# Nanobody variants against a Microvirga DUF1476 protein

A tryptophan at the very end of the chain was the most distinctive residue of this site on the DUF1476 domain-containing protein from Microvirga. It lay in a loop, beside a helical surface bearing a phenylalanine, glutamates and arginines.

Target sequence: MTLFEDRERAFEQMFAHDEEARFRALARRNRLLGQWAATQLGLKGQKADDYVNEVGRSLVAQVVDAGLVEKLRVDFEAGGVNLSEEQIRQKMAELMAVAVTQVRSSTW

Starting nanobody (VHH): QLQLVESGGGLVQAGGSMRLSCAASRNIDRYLSGWHRQAPGKQRELVAKILLGFITYADSVKGRFTISRDNTKNTVYLQMNSLKVEDTAVYYCAAINVETDEEYWGQGTQVTVSS

Predicted starting complex, target first:
Amino acid sequence: MTLFEDRERAFEQMFAHDEEARFRALARRNRLLGQWAATQLGLKGQKADDYVNEVGRSLVAQVVDAGLVEKLRVDFEAGGVNLSEEQIRQKMAELMAVAVTQVRSSTW
Amino acid sequence: QLQLVESGGGLVQAGGSMRLSCAASRNIDRYLSGWHRQAPGKQRELVAKILLGFITYADSVKGRFTISRDNTKNTVYLQMNSLKVEDTAVYYCAAINVETDEEYWGQGTQVTVSS
């Protein structure tokens, strides 16, 4: 079991009985991921906003993480961004930790 | 920008019922929404919240209050039954965009429960 798998399992266990918080964390993570990806692609203005919204909609469309990774990999390749699947997965895990912190600091 | 407008507050005798409404200016399906209240001299507290099918109540209102949402009207309701004097407060509708964490608040509506 890799270090990434250990961290991901720990976060899943933290939210196993709080489906609302898990949904919020995923929604927040995907927004952050879209923002990061738009920056890597050099997108600005409305094009950046549209890309962020497209990535955020993946949660509603029930796109799993593997599908989101593939989307980013294809988009980066097309945009000349030299990032591997492993680097994308690492960033997703990093942003999930940020998202969890933000949801847990909410007073709701 | 999301605008929230509360209605339905007023004066009611203990044991009575009242329904609050919160009309949103746009679709709020992806918003965590709900009701908070603030009694004089106390901190504002969560009363009830709803996100998709996930509903949570404060312990003090469980079994007496019911939150619901009408997506066709972009409206969140709080049905308050078996009201107590301790329920007297200004009630605020609020919503959080779950993607951005941006919070929106209504102006509040007074609920007064007389003994």

Residues are numbered sequentially along each chain, not by an antibody scheme, and all mutations are in the binder. Every structure and change in binding was predicted by computation, and none was measured. Each design was built on and compared with the baseline, meaning the best design so far.

## Design 1: Leu51Arg+Phe54Tyr

In CDR2, Leu51 lay against target Glu20, Phe23 and Arg24, and Phe54 against target Glu19 and Glu20. The pair was predicted to be strongly deleterious. The binder shifted: Arg51 formed a salt bridge with target Glu20 but left Phe23, and Tyr54 had no stable partner. The new charge pair probably could not repay the lost packing.

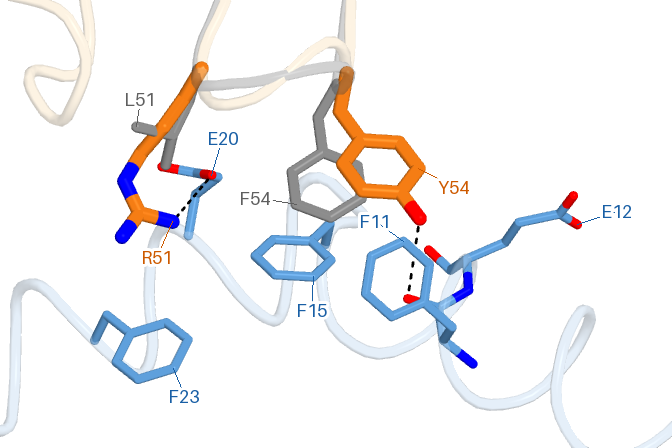
Leu51Arg+Phe54Tyr near target Phe15, Glu20 and Phe23, with the old binder overlaid on the new pose (old side chains gray, new orange, target blue). The close-ups each come from a single predicted structure, whose polar contacts are dashed; the text follows the consensus of the predictions, so the two can differ.

## Design 2: Arg30Leu

Arg30 in CDR1 only grazed target Val60. Leucine was predicted to bind better and entered the baseline. It packed against target Phe23, while binder Glu103 gained a hydrogen bond to target Trp108. A nonpolar side chain likely suited the phenyl ring better than a charged one.

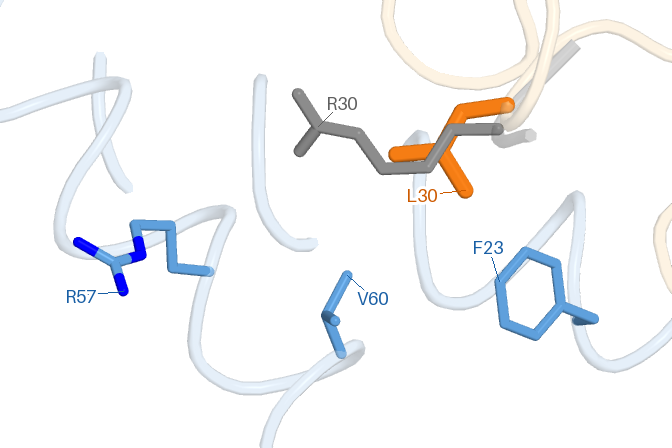
Arg30Leu with target Phe23, Arg57 and Val60.

## Design 3: Ala94Phe+Ile96Asn

Both CDR3 residues rested on target Trp108. Predicted binding worsened. Phe94 found no lasting contact, and Asn96 hydrogen-bonded to target Arg24 instead. Binder His36 also lost Trp108, suggesting that the pocket around the indole had been disrupted.

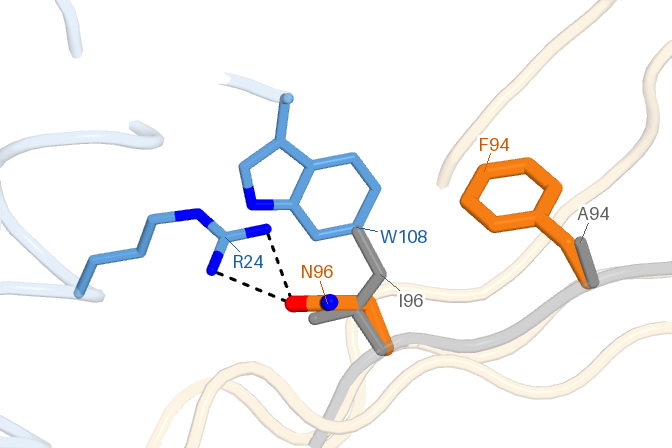
Ala94Phe+Ile96Asn with target Arg24 and Trp108, the old binder overlaid on the new pose.

## Design 4: Gly34Trp+Val98Tyr

Gly34 in CDR1 brushed target Trp108, while Val98 in CDR3 sat against target Arg24 and Ala27. This design was predicted to bind far worse. No reliable pose emerged, so crowding by the larger rings was only a plausible explanation.

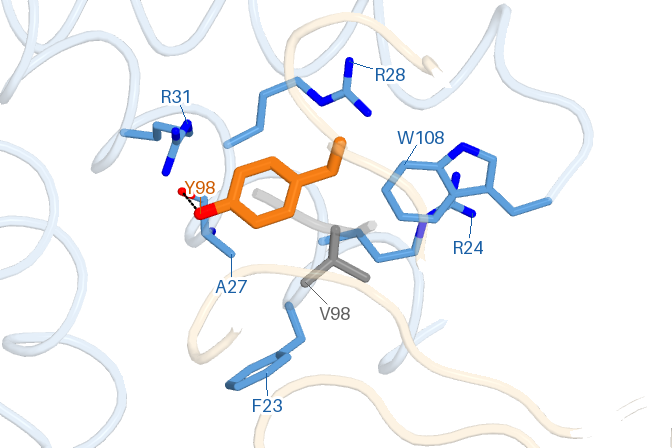
Val98Tyr with target Phe23, Arg24, Ala27 and Trp108.

## Design 5: Leu52Val+Glu99Tyr

Leu52 in CDR2 touched target Phe23. Glu99 in CDR3 lay against target Arg31 and made a backbone hydrogen bond to Arg28. The combination was predicted to be deleterious. Those contacts survived, and Tyr99 added target Ala27 and Gly56. Losing a negative charge near arginines, or shortening residue 52, may have outweighed the additions.

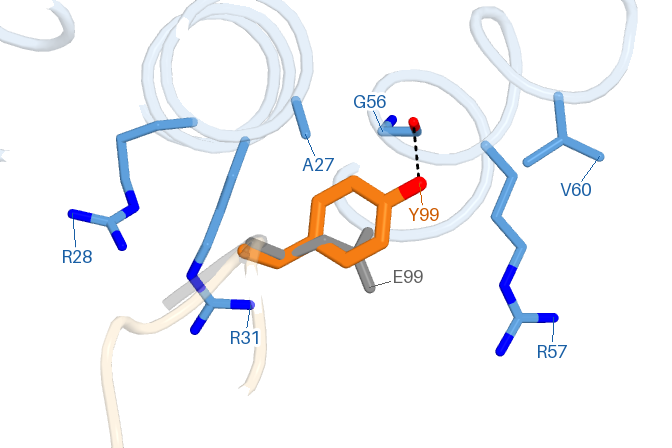
Glu99Tyr with target Ala27, Arg28, Arg31 and Gly56.

## Design 6: Asp29Asn+Ser33Val

In CDR1, Asp29 had no consistent partner and Ser33 scarcely reached target Trp108. The predicted effect was neutral, leaving the baseline unchanged. Binder Phe54 picked up target Phe23, but both mutated residues stayed peripheral, which probably explained the tolerance.

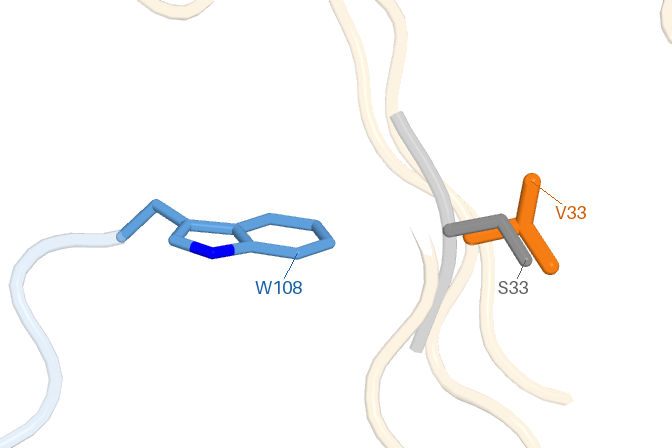
Ser33Val beside target Trp108.

## Design 7: Ser33Leu+Thr100Glu

Ser33 was at the fringe of target Trp108, and Thr100 in CDR3 leaned on target Arg31. Binding was predicted to be worse, even though Glu100 formed a salt bridge with Arg31. Leu33 remained marginal, while binder Lys49 came near target Arg24, a possible source of repulsion.

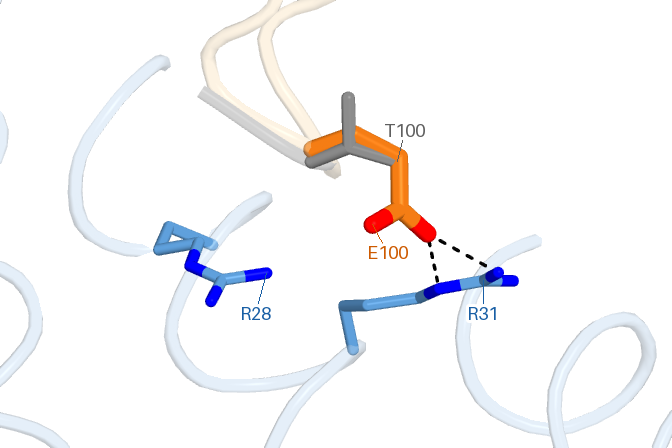
Thr100Glu with target Arg28 and Arg31.

## Design 8: Leu51Thr+Leu52Tyr

Both leucines contacted target Phe23, with Leu51 also spanning target Glu20 and Arg24. These mutations were predicted to be deleterious. Tyr52 kept Phe23, but Thr51 hardly reached it and binder Leu30 lost it. Thinner nonpolar cover of the ring was a likely cause.

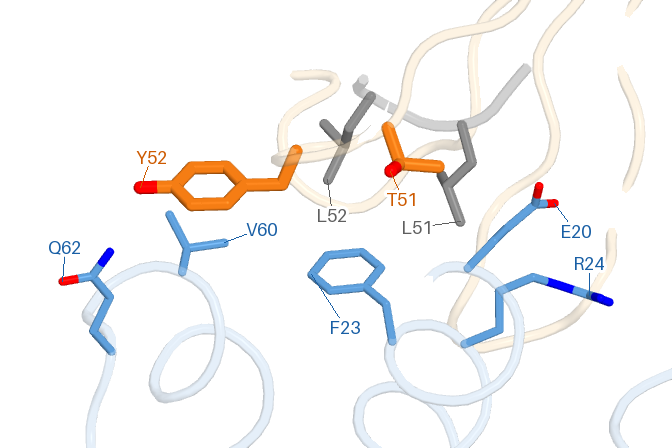
Leu51Thr+Leu52Tyr with target Glu20, Phe23 and Arg24.

## Design 9: Leu51Tyr

Here Leu51, lying across target Glu20, Phe23 and Arg24, changed alone. Tyrosine was predicted to bind worse. It kept the same partners, but binder Leu30 lost target Phe23 and binder Val98 lost target Ala27. The bulkier ring apparently disturbed neighbouring packing.

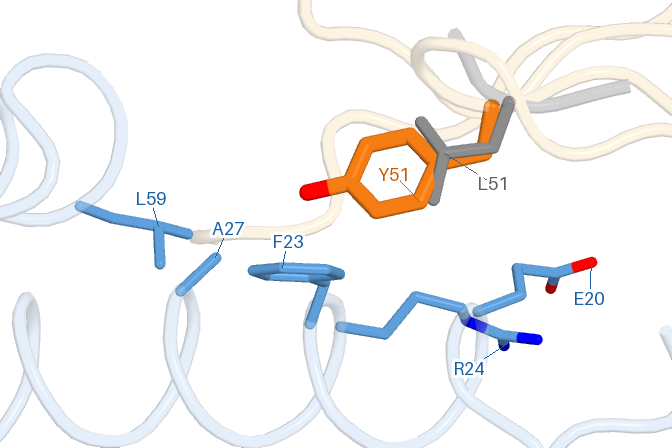
Leu51Tyr with target Glu20, Phe23, Arg24 and Ala27.

## Design 10: Phe54His+Val98Tyr

Phe54 covered target Glu19 and Glu20, and Val98 met target Arg24 and Ala27. Predicted binding was far worse. His54 hydrogen-bonded to Glu19, and Tyr98 lay on target Phe23 and Ala27. Binder Leu30 and Leu51 both lost Phe23, perhaps displaced by the tyrosine, and the backbone hydrogen bond from Glu99 to target Arg28 disappeared.

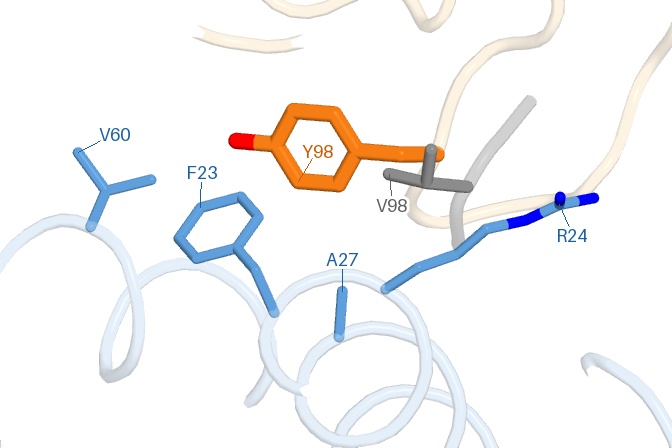
Val98Tyr with target Phe23, Arg24, Ala27 and Val60.

## Design 11: Lys49Leu

Lys49 in CDR2 formed a salt bridge with target Glu20 and a hydrogen bond to the backbone of target Trp108, packing against both. The mutation was predicted to be strongly deleterious, and the binder could not be placed with confidence. Leucine can make neither polar interaction, which likely accounted for the loss.

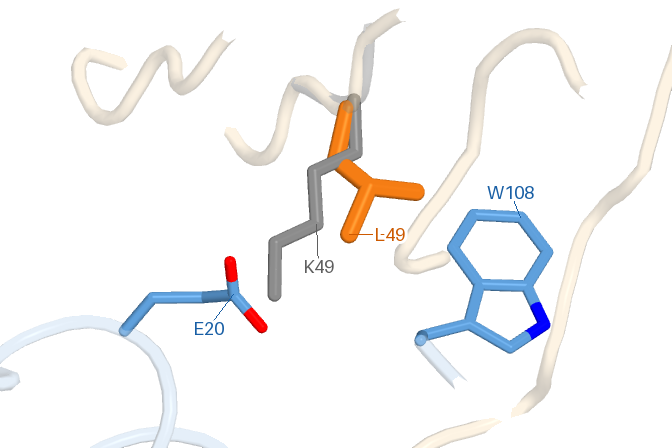
Lys49Leu overlaid on the earlier pose, with target Glu20 and Trp108.

## Design 12: Leu30Pro+Leu51Asn

These leucines shared target Phe23, and Leu51 also reached target Glu20 and Arg24. The variant was predicted to bind far worse. With no trustworthy pose, the reason was speculative: asparagine removed nonpolar surface, and proline may have distorted CDR1.

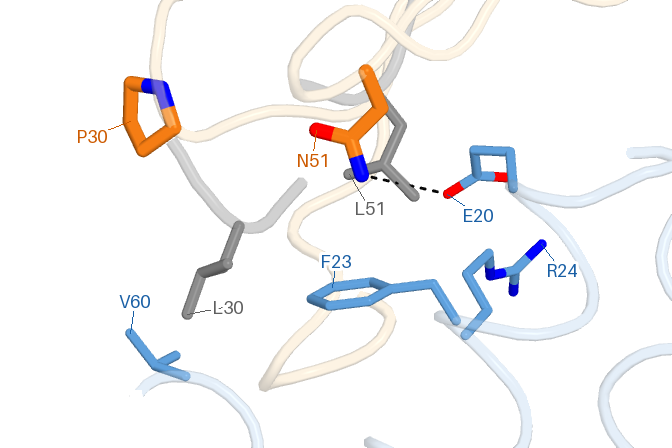
Leu30Pro+Leu51Asn with target Glu20, Phe23, Arg24 and Val60.

## Design 13: Leu30Met

Leu30 rested against target Phe23. Methionine was predicted to be neutral, so leucine stayed. Met30 kept Phe23 and also reached target Val60, suggesting that either nonpolar side chain could serve here.

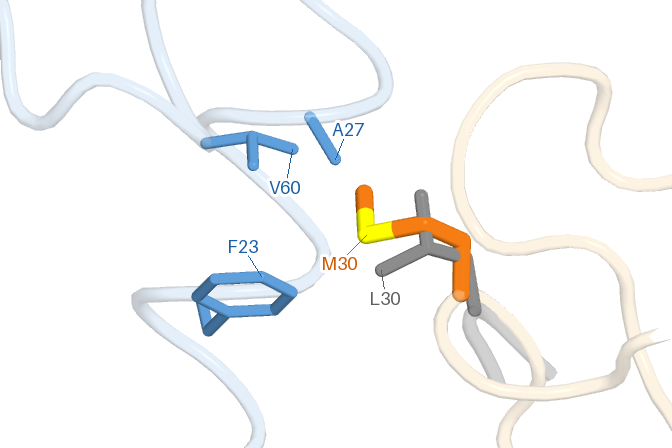
Leu30Met with target Phe23, Ala27 and Val60.

## Design 14: Ser33Val+Leu52Met

Ser33 skimmed target Trp108, and Leu52 sat on target Phe23. The pair was predicted to be beneficial and became the baseline. Their own contacts changed little, but binder Asn27 hydrogen-bonded to target Arg57, while binder Asp29 formed a salt bridge with it and touched target Val60. Flexible methionine may have eased the fit, though neither mutation was tested alone.

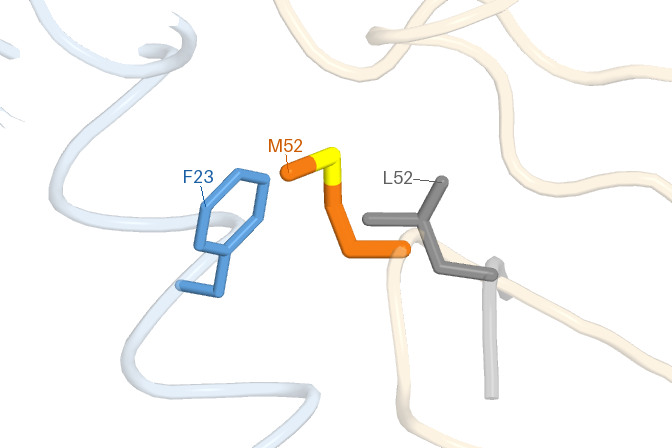
Leu52Met beside target Phe23.

## Design 15: Leu51Asn+Ala95Tyr

Leu51 spanned target Glu20, Phe23 and Arg24, whereas Ala95 in CDR3 hardly met target Trp108. The prediction was for worse binding. Asn51 lost Arg24, and Tyr95 made no persistent contact. A polar amide was probably a poor substitute for leucine against this helix.

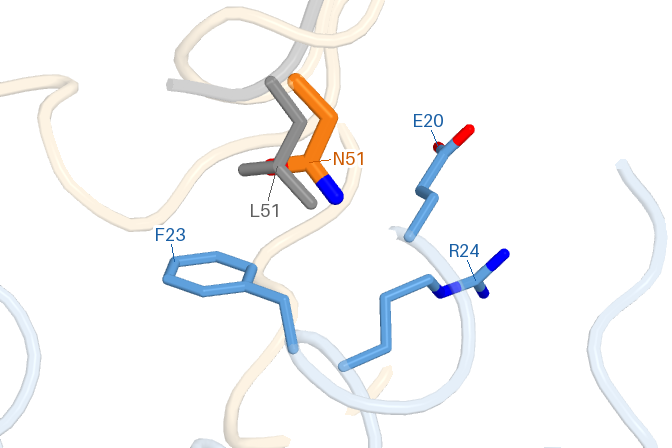
Leu51Asn with target Glu20, Phe23 and Arg24.

## Design 16: Val98Asp+Thr100Tyr

Val98 contacted target Arg24 and Ala27, and Thr100 contacted target Arg31. Together the mutations were predicted to be strongly deleterious. Asp98 formed salt bridges with target Arg24 and Arg28 but left Ala27, and Tyr100 moved to target Asn53. Binder Asn27 and Asp29 lost their contacts. The cost of stripping water from a carboxylate may have exceeded the gain from pairing it.

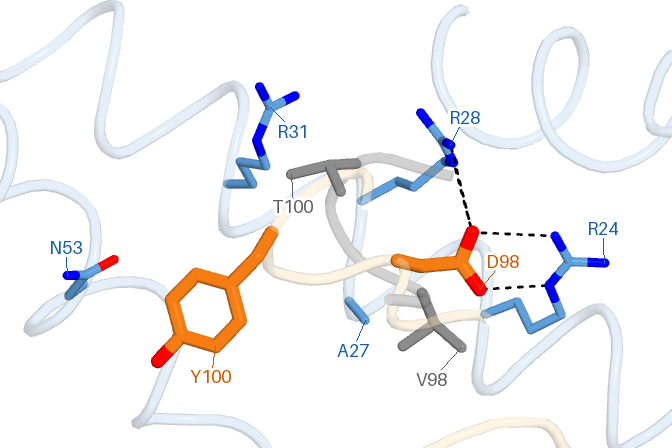
Val98Asp+Thr100Tyr with target Arg24, Ala27, Arg28, Arg31 and Asn53.

## Design 17: Phe54Tyr+Ala95Asp

In this baseline, Phe54 touched target Glu19, Glu20 and Phe23, while Ala95 grazed target Trp108. The design was predicted to bind worse. The contacts were essentially unchanged and did not explain why.

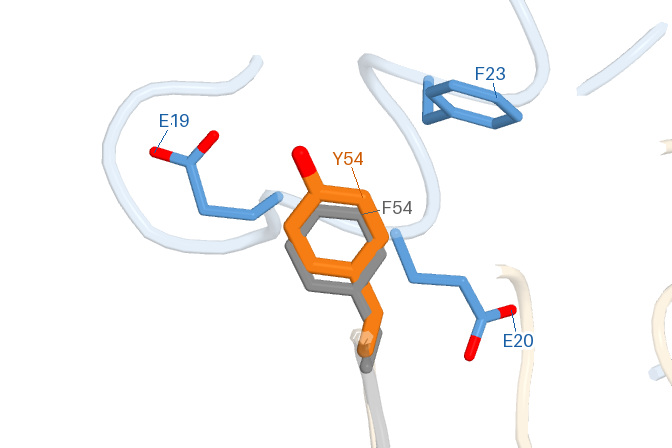
Phe54Tyr with target Glu19, Glu20 and Phe23.

## Design 18: Gly53Arg+Asp101Leu

Gly53 in CDR2 had no regular partner, and Asp101 in CDR3 just reached target Gln102. Predicted binding improved, and both mutations joined the baseline. Leu101 packed against target Arg28 and Gln102, while Arg53 only brushed target Glu19. The added packing may have outweighed the loss of the binder's Asn27 and Asp29 contacts, but the two mutations' effects could not be separated.

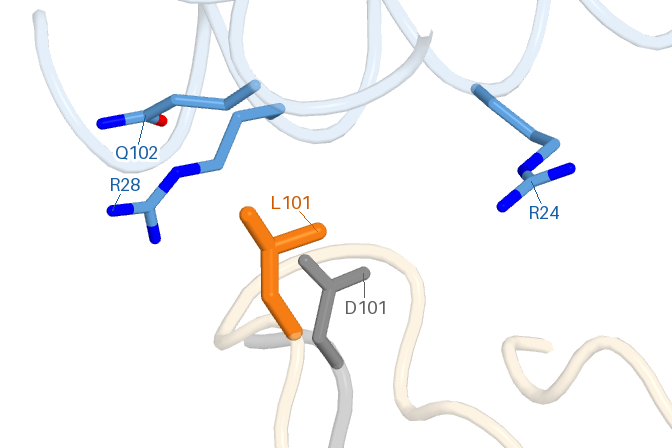
Asp101Leu with target Arg24, Arg28 and Gln102.

## Design 19: Leu51His

Leu51 still lay across target Glu20, Phe23 and Arg24. Histidine was predicted to be deleterious. It retained those partners and added a hydrogen bond to Glu20, but binder Leu30 lost target Phe23 and binder Val98 lost target Ala27. As with tyrosine, a ring here seemed to unsettle its neighbours.

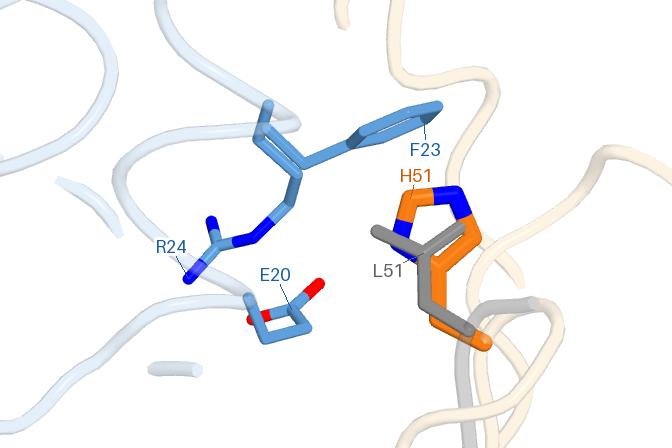
Leu51His with target Glu20, Phe23 and Arg24.

## The best design and what the target wants

Design 18 was the best overall and was predicted to bind far better than the start. It carried Arg30Leu+Ser33Val+Leu52Met+Gly53Arg+Asp101Leu, and its interface was modelled with confidence.

Final sequence: QLQLVESGGGLVQAGGSMRLSCAASRNIDLYLVGWHRQAPGKQRELVAKILMRFITYADSVKGRFTISRDNTKNTVYLQMNSLKVEDTAVYYCAAINVETLEEYWGQGTQVTVSS

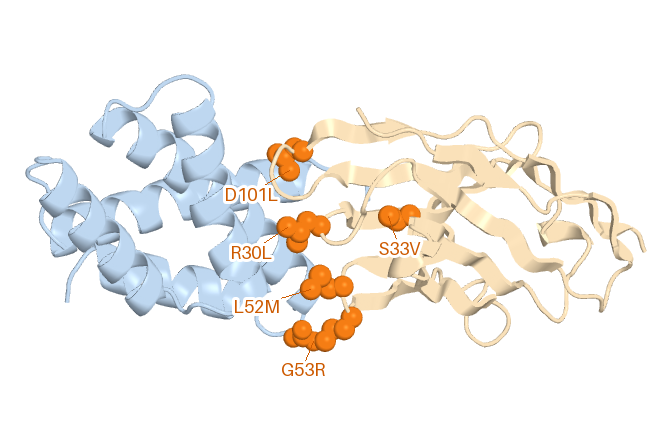
The final complex, with the target pale blue, the binder pale orange and side chains that differ from the start as orange spheres.

The predictions favored nonpolar packing around two aromatic residues of the target. Trp108 was surrounded by binder Leu32, His36, Leu46, Ala94 and Ile96, with Lys49 linking it to target Glu20. Target Phe23 was best served by leucine or methionine at binder position 30, leucine at 51, methionine or leucine at 52 and phenylalanine at 54. Farther along the helix, the favored binder placed compact Val98 on target Ala27, Glu99 by target Arg28 and Arg31, and Leu101 against target Arg28 and Gln102.

The predictions argued most directly against leucine at 49 and against tyrosine or histidine at 51. Paired mutations also cautioned against other polar residues at 51, bulk at 34 or 94, and tyrosine or aspartate at 98. New salt bridges and hydrogen bonds did not rescue predicted binding when they came with the loss of this packing.